Side-chain swaps in an antibody Fv designed against TraJ

The target was the bacterial conjugal transfer protein TraJ: MATDRIKVETYLNETEFSRLKELSAQLKLSRSELFRRLLMNSPLPNARDFEAAQAILDMLQINADLARLGNLLKLALDEPLSADLLRKYDDLAATIKSTQDELKDVVRKIDRTIARGAK

The starting Fv, with its heavy (HC) and light (LC) chains each numbered sequentially: VH: QVQLVQSGAEVKKPGASVKVSCKASGYTFTTRPIHWVRQAPGQGLEWMGRIIVAFGYAKYAPRLQDRVTMTRDTSTSTVYMELSSLRSEDTAVYYCARLSDDDVSMLYWGQGTTVTVSS VL: DVVMTQSPLSLPVTLGQPASISCKSSQSLVNEDGITRLNWFQQRPGQSPRRLIYEASKRDSGVPDRFSGSGSGTDFTLKISRVEAEDVGVYYCMQSLLEPSTFGQGTRLEIK

Structure prediction before any mutation:
């Protein structure tokens, strides 16, 4: 019986090979069949998923910086203030909040795009 | 047009708490602080505090800071003032107010909420 | 806090006659841009305060021209050139230079 499968070879260290033997025995699958099922059932990363993950990380950093600015602004709001300076600090608070809301909206949009792509 | 609409009159016993609401409309709710001012019968106006709506962060008059809490709900465009451990001298009309866009005076006032504290 | 002191506290006046209300602050109300942060409010019986004058002398929209404000630094005056029946109420000066904004004691205007 001829096979139309292509042979693939790789090297494993002792720990990796022990794990492979354990899984093969536990699942009662040959090593070849185990690899085939993992390949056919595992989603593969793609460039879009990597770019989305990086964008989320960048947004989390921006959110952390905005939170730090907000905390510094609260310290300033506890000090004696002119009413004119309070107006400027209030405008800054509104800008920080608006930017945080926009960030949340973008993250939700990215998350929905990833979820639809996984289906 | 900017409008501030307050909750209705309250009658309370000494030791109780009261929570007065102020619903804002006609502008972007998060862009300006809301101030609270009260007026005892036959008396002048007393500033109680203000809340930076964008952050939900408040500053209170020192005489009241142990008993007053200001909060907001951005989903309903509403600010709340809660005064605890009520005394007969807390009988007053309570106003919410917002500053003018062009200067820092209190241009916009709610209709007032009468709170009566009696045995 | 900035202390605002009004005089007189009670002001009976004859219809059609002028009225004058004084307000003094415990410190200058001029900000770093040279703007005077002094305001005048009218409170009619049973109503919320209504702004009449801002920046010491500027009339708010819809305020009759018989109302005028003057003064600078720490001494301010509200004048009503001809008092009308609808002018009955309490008048407050308020500083908006420093938080917290503070009010004068009020001047009750009554018709003789």
């Amino acid at each position: 019986m001829a096979t139309d499968r292509i042979k693939v070879e790789t090297y494993l260290n002792e720990t990796e090979f022990s794990r492979l033997k354990e899984l093969s025995a536990q699942l009662k699958l040959s090593r070849s069949e185990l690899f085939r099922r993992l390949l056919m059932n595992s989603p593969l990363p793609n460039a879009r998923d990597f770019e989305a993950a990086q964008a989320i990380l960048d947004m989390l950093q921006i959110n952390a910086d905005l939170a730090r600015l907000g905390n510094l602004l609260k310290l300033a709001l506890d000090e004696p203030l002119s009413a004119d300076l309070l107006r400027k600090y209030d405008d800054l608070a509104a800008t920080i909040k608006s930017t945080q809301d926009e960030l949340k909206d973008v993250v939700r949009k990215i998350d929905r795009t990833i979820a639809r792509g996984a289906k | 047009q900017v409008q501030l609409v307050q909750s209705g009159a309250e009658v309370k016993k000494p030791g109780a708490s009261v929570k007065v609401s102020c619903k804002a409309s006609g502008y972007t709710f998060t862009t300006r602080p809301i101030h609270w001012v009260r007026q005892a019968p036959g008396q002048g106006l007393e500033w109680m505090g203000r809340i930076i709506v964008a952050f939900g962060y408040a500053k209170y008059a020192p005489r009241l800071q142990d008993r007053v809490t200001m909060t907001r709900d951005t989903s309903t465009s509403t600010v709340y003032m809660e005064l605890s451990s009520l005394r007969s001298e807390d009988t007053a009309v309570y106003y919410c107010a917002r500053l003018s866009d062009d200067d820092v005076s209190m241009l916009y006032w709610g209709q007032g909420t009468t709170v009566t504290v009696s045995s | 806090d900035v202390v605002m002191t009004q005089s007189p506290l009670s002001l009976p006046v004859t219809l059609g006659q002028p009225a004058s209300i004084s307000c003094k602050s415990s410190q200058s109300l001029v900000n770093e841009d040279g703007i005077t942060r002094l305001n005048w409010f009218q409170q009619r019986p049973g109503q919320s305060p209504r702004r009449l004058i801002y920046e010491a002398s500027k009339r708010d929209s819809g305020v009759p021209d018989r109302f005028s404000g003057s003064g600078s630094g720490t001494d301010f005056t509200l004048k009503i050139s001809r008092v009308e029946a609808e002018d009955v109420g309490v008048y407050y000066c308020m500083q908006s230079l420093l938080e917290p904004s503070t009010f004068g004691q009020g001047t009750r205007l009554e018709i003789k």

All structures and outcomes here were computed rather than measured, so real binding may differ.

Round 1 made the swap HC Leu99Lys in CDR-H3, where the leucine only grazed target Arg87. Predicted affinity fell. The lysine made marginal contact with target Ala83 and Arg87, and although some packing appeared elsewhere, CDR-H2 lost contacts with target Leu77 and Asp78. A positive charge was probably unwelcome so near an arginine.

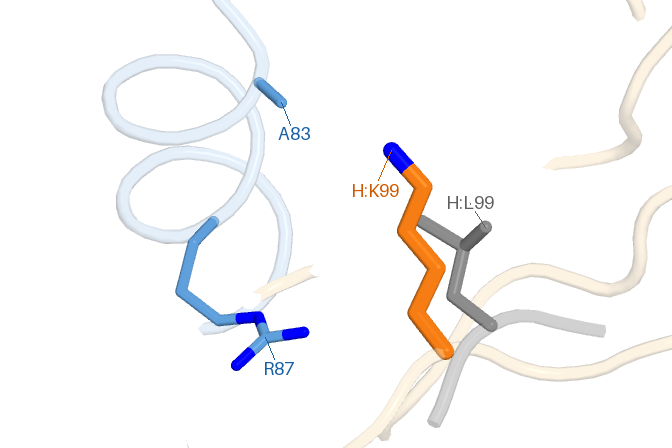
HC Leu99Lys beside target Ala83 and Arg87, with the old side chain in gray, the new one in orange and target residues in blue. The close-ups each come from a single predicted structure, whose polar contacts are dashed; a bond that most other predictions lack is treated as absent in the text.

Round 2 tried HC Phe55Tyr in CDR-H2. The phenylalanine lay across a helical surface formed by target Gly70, Leu73, Lys74, Ala93 and Ile96. The modelled interface deteriorated sharply, and the Fv could no longer be placed reliably. Tyrosine adds only a hydroxyl, but this largely nonpolar patch may have offered it neither room nor a hydrogen-bond partner.

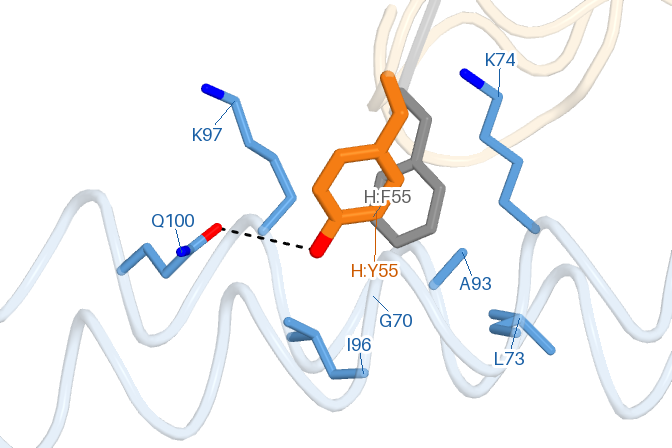
HC Phe55Tyr among target Gly70, Leu73, Lys74, Ala93 and Ile96.

Round 3 combined HC Pro33Lys with HC Ser100Gln. The proline rested against target Asp90, while the serine's backbone hydrogen-bonded to target Arg87. The modelled interaction became much weaker. No dependable structure emerged, so the contacts offered no explanation and neither swap could be blamed alone.

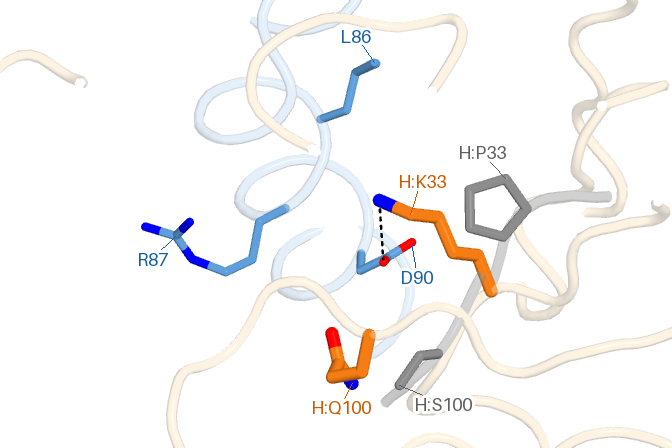
HC Pro33Lys and HC Ser100Gln with target Leu86, Arg87 and Asp90.

In round 4, HC Leu99Phe replaced the leucine at the fringe of target Arg87. Predicted affinity rose, and this design became the running best. The ring hardly touched that arginine either, and HC Val104 stopped packing against it, so the contacts did not explain the gain. Perhaps a large nonpolar group supported CDR-H3 in a way that charged lysine could not.

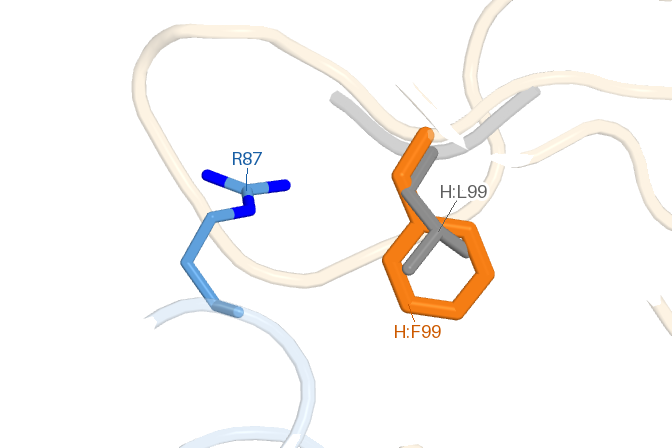
HC Leu99Phe next to target Arg87.

Round 5 paired HC Ser100Glu with LC Leu98Tyr. The serine held target Arg87 through its backbone, and the leucine leaned on target Ser82. Predicted affinity fell steeply, leaving no trustworthy arrangement of the complex. Both designs that lengthened HC Ser100 fared badly, hinting that this position needed a small residue, but each also carried another swap.

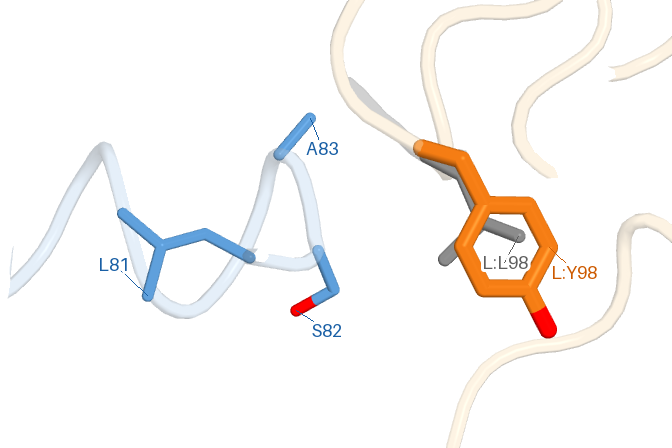
LC Leu98Tyr beside target Leu81, Ser82 and Ala83.

Round 6 put two aromatic rings into CDR-H2 with HC Ile52Phe and HC Ala54Tyr. The isoleucine had touched target Leu77, and the alanine target Ala93, Ala94 and Lys97. The pair was expected to hurt greatly. The Fv's position became uncertain, possibly because one or both rings were too bulky for a loop lying so near the helices.

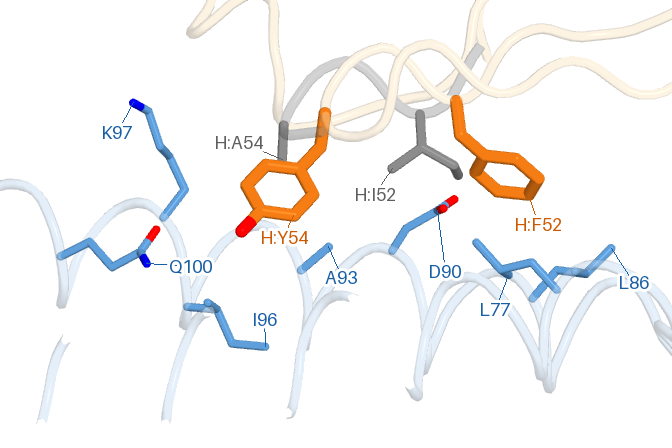
HC Ile52Phe and HC Ala54Tyr among target residues including Leu77, Asp90, Ala93 and Lys97.

Round 7 tested HC Asp101Asn, at a residue whose backbone hydrogen-bonded to target Arg87. The modelled interaction got weaker, although that bond survived. Asparagine keeps the shape of aspartate without its charge, so the likely loss was a longer-range attraction to the arginine.

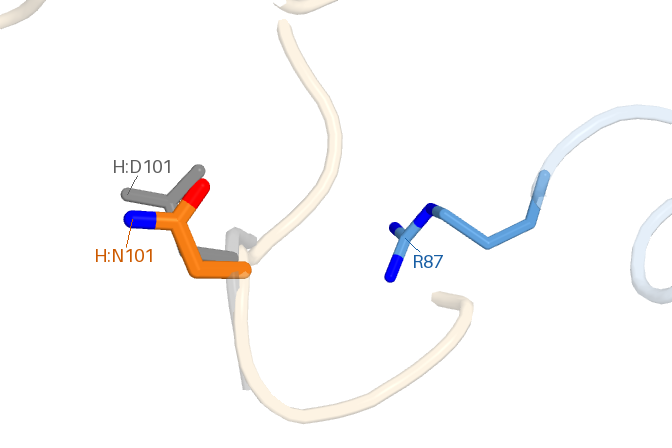
HC Asp101Asn near target Arg87.

Round 8 made HC Ala54Trp alone, replacing the methyl group that sat against target Ala93, Ala94 and Lys97. The modelled interface deteriorated severely, with no reliable geometry to inspect. Tryptophan here, like the pair containing tyrosine earlier, suggested that the loop approached the helix too closely to admit a large ring.

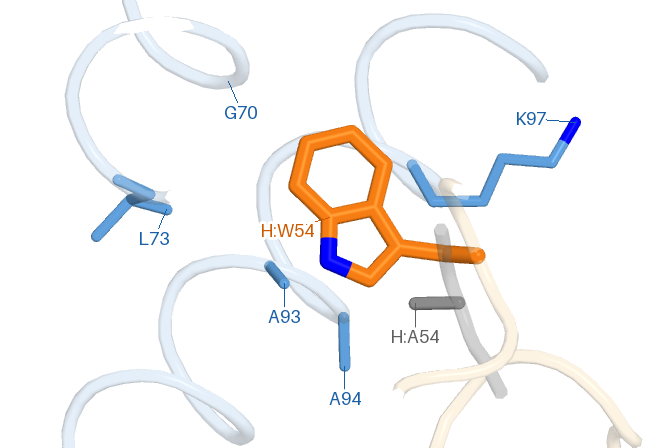
HC Ala54Trp with target Gly70, Leu73, Ala93, Ala94 and Lys97.

In round 9, HC Pro33Leu changed the CDR-H1 proline that contacted target Asp90. The modelled interface improved, and the swap joined HC Leu99Phe in the running best. Leucine packed against target Leu86 and Asp90, and its backbone hydrogen-bonded to the aspartate. Unlike proline, it has a backbone NH to donate, which probably helped along with the added nonpolar contact. Lysine had offered an NH too, but with a charge and a second swap.

Nearby, HC Ile52 gained contact with target Asp90, HC Phe99 with target Leu86, and HC Val104 with target Arg87. HC Arg32 gave up its packing on that arginine and a salt bridge to target Asp90.

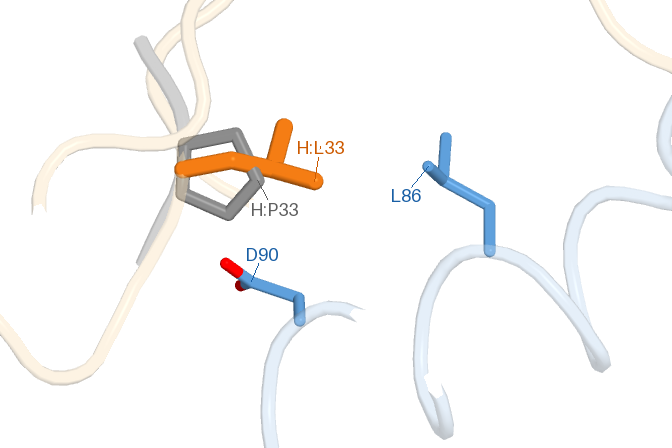
HC Pro33Leu beside target Leu86 and Asp90.

Round 10 introduced HC Thr30Arg where the threonine just brushed target Ala94. Predicted affinity fell. The arginine formed a salt bridge with target Asp101 but also lay against the positively charged target Lys97. Meanwhile CDR-H2 traded contacts: HC Phe55 left target Leu73 and Lys74 for Lys97, and HC Tyr57 switched its hydrogen bond from target Asp78 to the backbone of target Gly70. Repulsion and this rearrangement may have outweighed the new bridge.

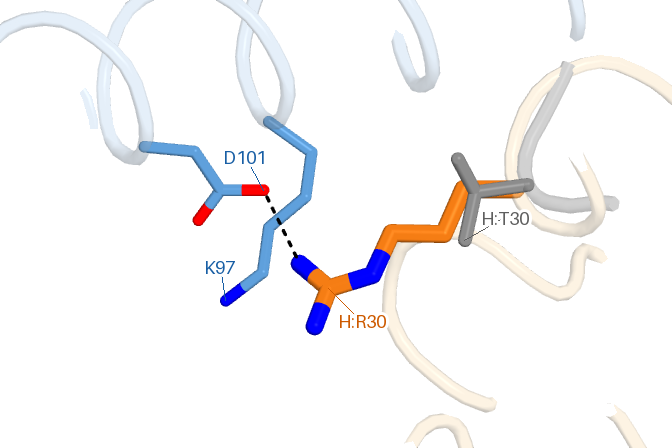
HC Thr30Arg with target Lys97 and Asp101.

Round 11 tried HC Phe55Ile, removing the ring that covered target Gly70, Leu73, Lys74, Ala93 and Ile96. Predicted affinity stayed about level, and the running best kept phenylalanine. Isoleucine packed only against target Lys74 and Ala93, while HC Thr30 picked up target Lys97. Set beside the tyrosine result, this suggested that nonpolar character mattered more here than an aromatic ring.

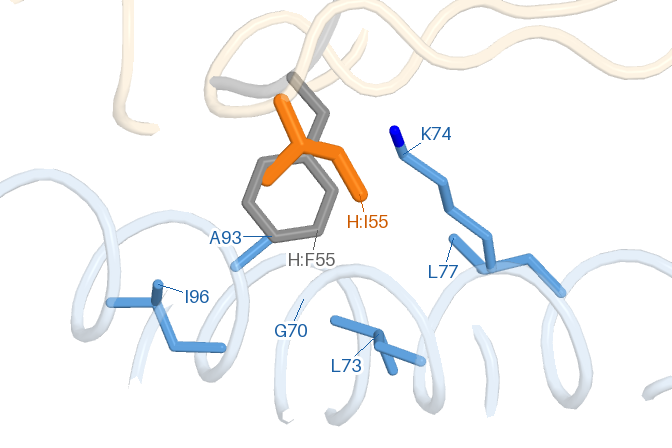
HC Phe55Ile among target Gly70, Leu73, Lys74, Leu77, Ala93 and Ile96.

Round 12 made LC Pro100Arg and LC Ser101Pro together in CDR-L3, where neither original residue touched the target consistently. The modelled interaction got stronger, and both swaps entered the running best. The new residues also lacked steady target contacts. However, LC Glu99 gained a hydrogen bond to the backbone of target Leu81, and HC Lys59 reached target Asp78 and replaced HC Arg50 in bonding to the backbone of target Leu77. Packing was lost between HC Phe99 and target Leu86, and between LC Leu98 and target Ser82. Moving the proline along may have reshaped the loop, though the two swaps were never separated.

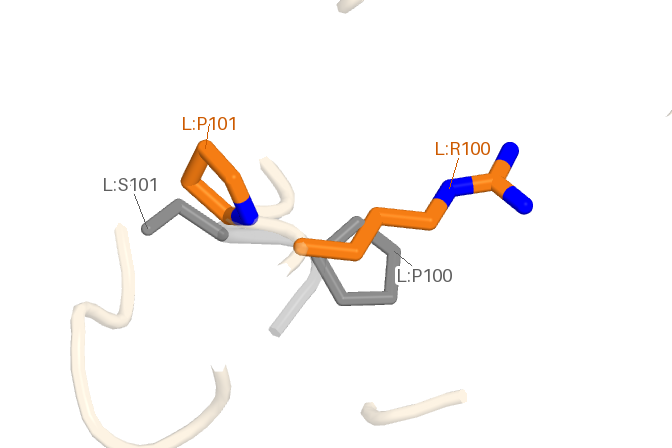
LC Pro100Arg and LC Ser101Pro, with no target residue near enough to draw.

Round 13 combined HC Lys59Val and LC Leu97Trp. The lysine hydrogen-bonded to the backbone of target Leu77 and Glu79 and lay against Asp78 between them, while the leucine made a backbone-to-backbone bond with target Ala83. Together the swaps were expected to hurt. Tryptophan kept the backbone bond, but valine scarcely reached target Leu77 and Asp78. LC Glu99 lost its recently gained bond, although HC Arg50 and HC Phe99 recovered their earlier contacts. Losing the lysine's amino group was a plausible cause, but the pair could not establish it.

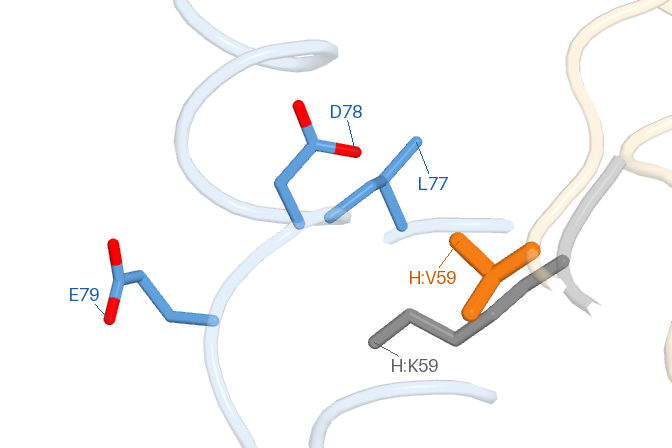
HC Lys59Val beside target Leu77, Asp78 and Glu79.

Round 14 changed only that lysine, with HC Lys59Leu, at its contact with target Leu77, Asp78 and Glu79. The modelled interface deteriorated. Leucine found no lasting partner, and HC Phe55 slipped from target Gly70, Leu73 and Lys74 toward Lys97. Neither leucine nor valine can donate a side-chain hydrogen bond, so the carbonyls at this helix end probably favored the reach and charge of lysine.

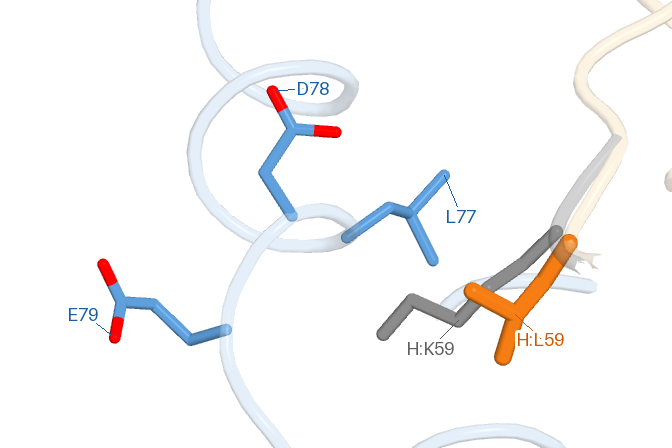
HC Lys59Leu with target Leu77, Asp78 and Glu79.

Round 15 tested LC Ser96Tyr, at a serine only just within reach of target Ala83. The modelled interaction was essentially unchanged, and the swap was not kept. Tyrosine did pack against the alanine, but contact with so small a side chain apparently added little.

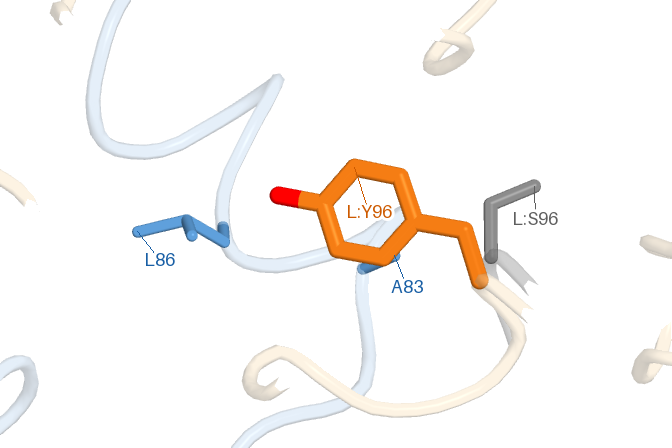
LC Ser96Tyr near target Ala83 and Leu86.

In round 16, LC Leu98Val shortened a side chain that by then only skimmed target Leu81, Ser82 and Ala83. Predicted affinity hardly moved, so leucine stayed. Valine made the same faint contacts, suggesting that little depended on this side chain's packing.

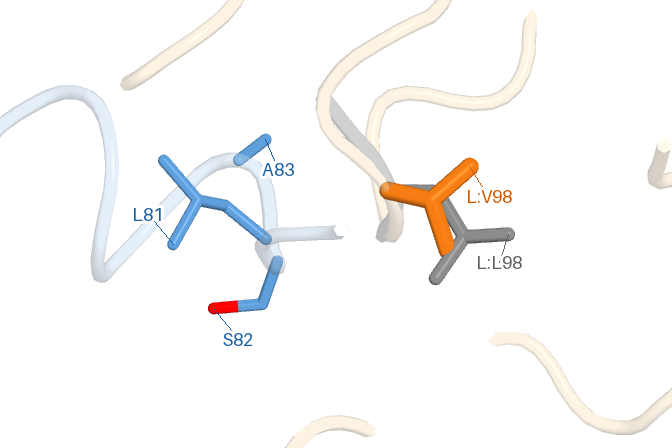
LC Leu98Val beside target Leu81, Ser82 and Ala83.

The best design overall came from round 12 and carried HC Pro33Leu, HC Leu99Phe, LC Pro100Arg and LC Ser101Pro. Its interface was modelled with confidence, and its predicted affinity was far above that of the starting Fv.

Its sequence: VH: QVQLVQSGAEVKKPGASVKVSCKASGYTFTTRLIHWVRQAPGQGLEWMGRIIVAFGYAKYAPRLQDRVTMTRDTSTSTVYMELSSLRSEDTAVYYCARFSDDDVSMLYWGQGTTVTVSS VL: DVVMTQSPLSLPVTLGQPASISCKSSQSLVNEDGITRLNWFQQRPGQSPRRLIYEASKRDSGVPDRFSGSGSGTDFTLKISRVEAEDVGVYYCMQSLLERPTFGQGTRLEIK

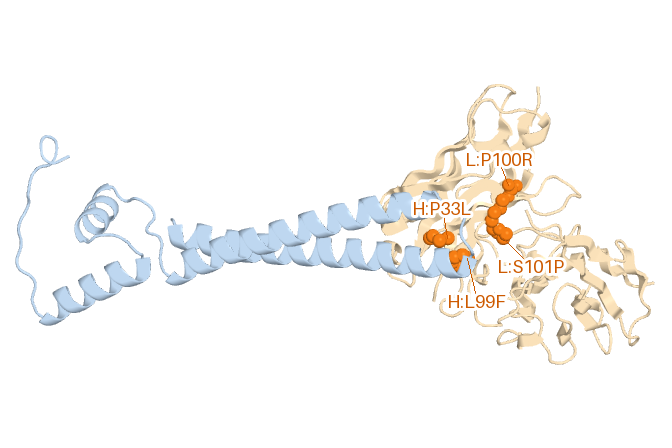
The whole final complex, with TraJ in pale blue, the Fv in pale orange and the side chains that differ from the start as orange spheres.

Taken together, the predictions favored a close-fitting CDR-H2 against the TraJ helices. That meant a small residue at HC 54, a nonpolar phenylalanine or isoleucine at HC 55, and a lysine at HC 59 to bond with the backbone of target Leu77 and Glu79. HC Ile52 and Tyr57 completed the packing around target Leu77. Leucine was preferred at HC 33, where it offered nonpolar surface to target Leu86 and a backbone NH to target Asp90.

Target Arg87 was held by the backbone of HC Ser100, Asp101 and Asp103, with a negative side chain favored at HC 101. LC Leu97 and Glu99 paired with the backbone of target Ala83 and Leu81. HC Arg32 met target Asp91, and LC Asn31 and Arg37 met target Asp84, though these binder residues were never varied. Phenylalanine at HC 99 and the arginine-proline pair at LC 100 and 101 were favored despite little direct contact, perhaps for their effects on loop shape.

The predictions argued against a large ring at HC 54, tyrosine at HC 55, added positive charge at HC 30 or 99, and aliphatic replacements for HC Lys59. Less certainly, they also disfavored longer side chains at HC 100.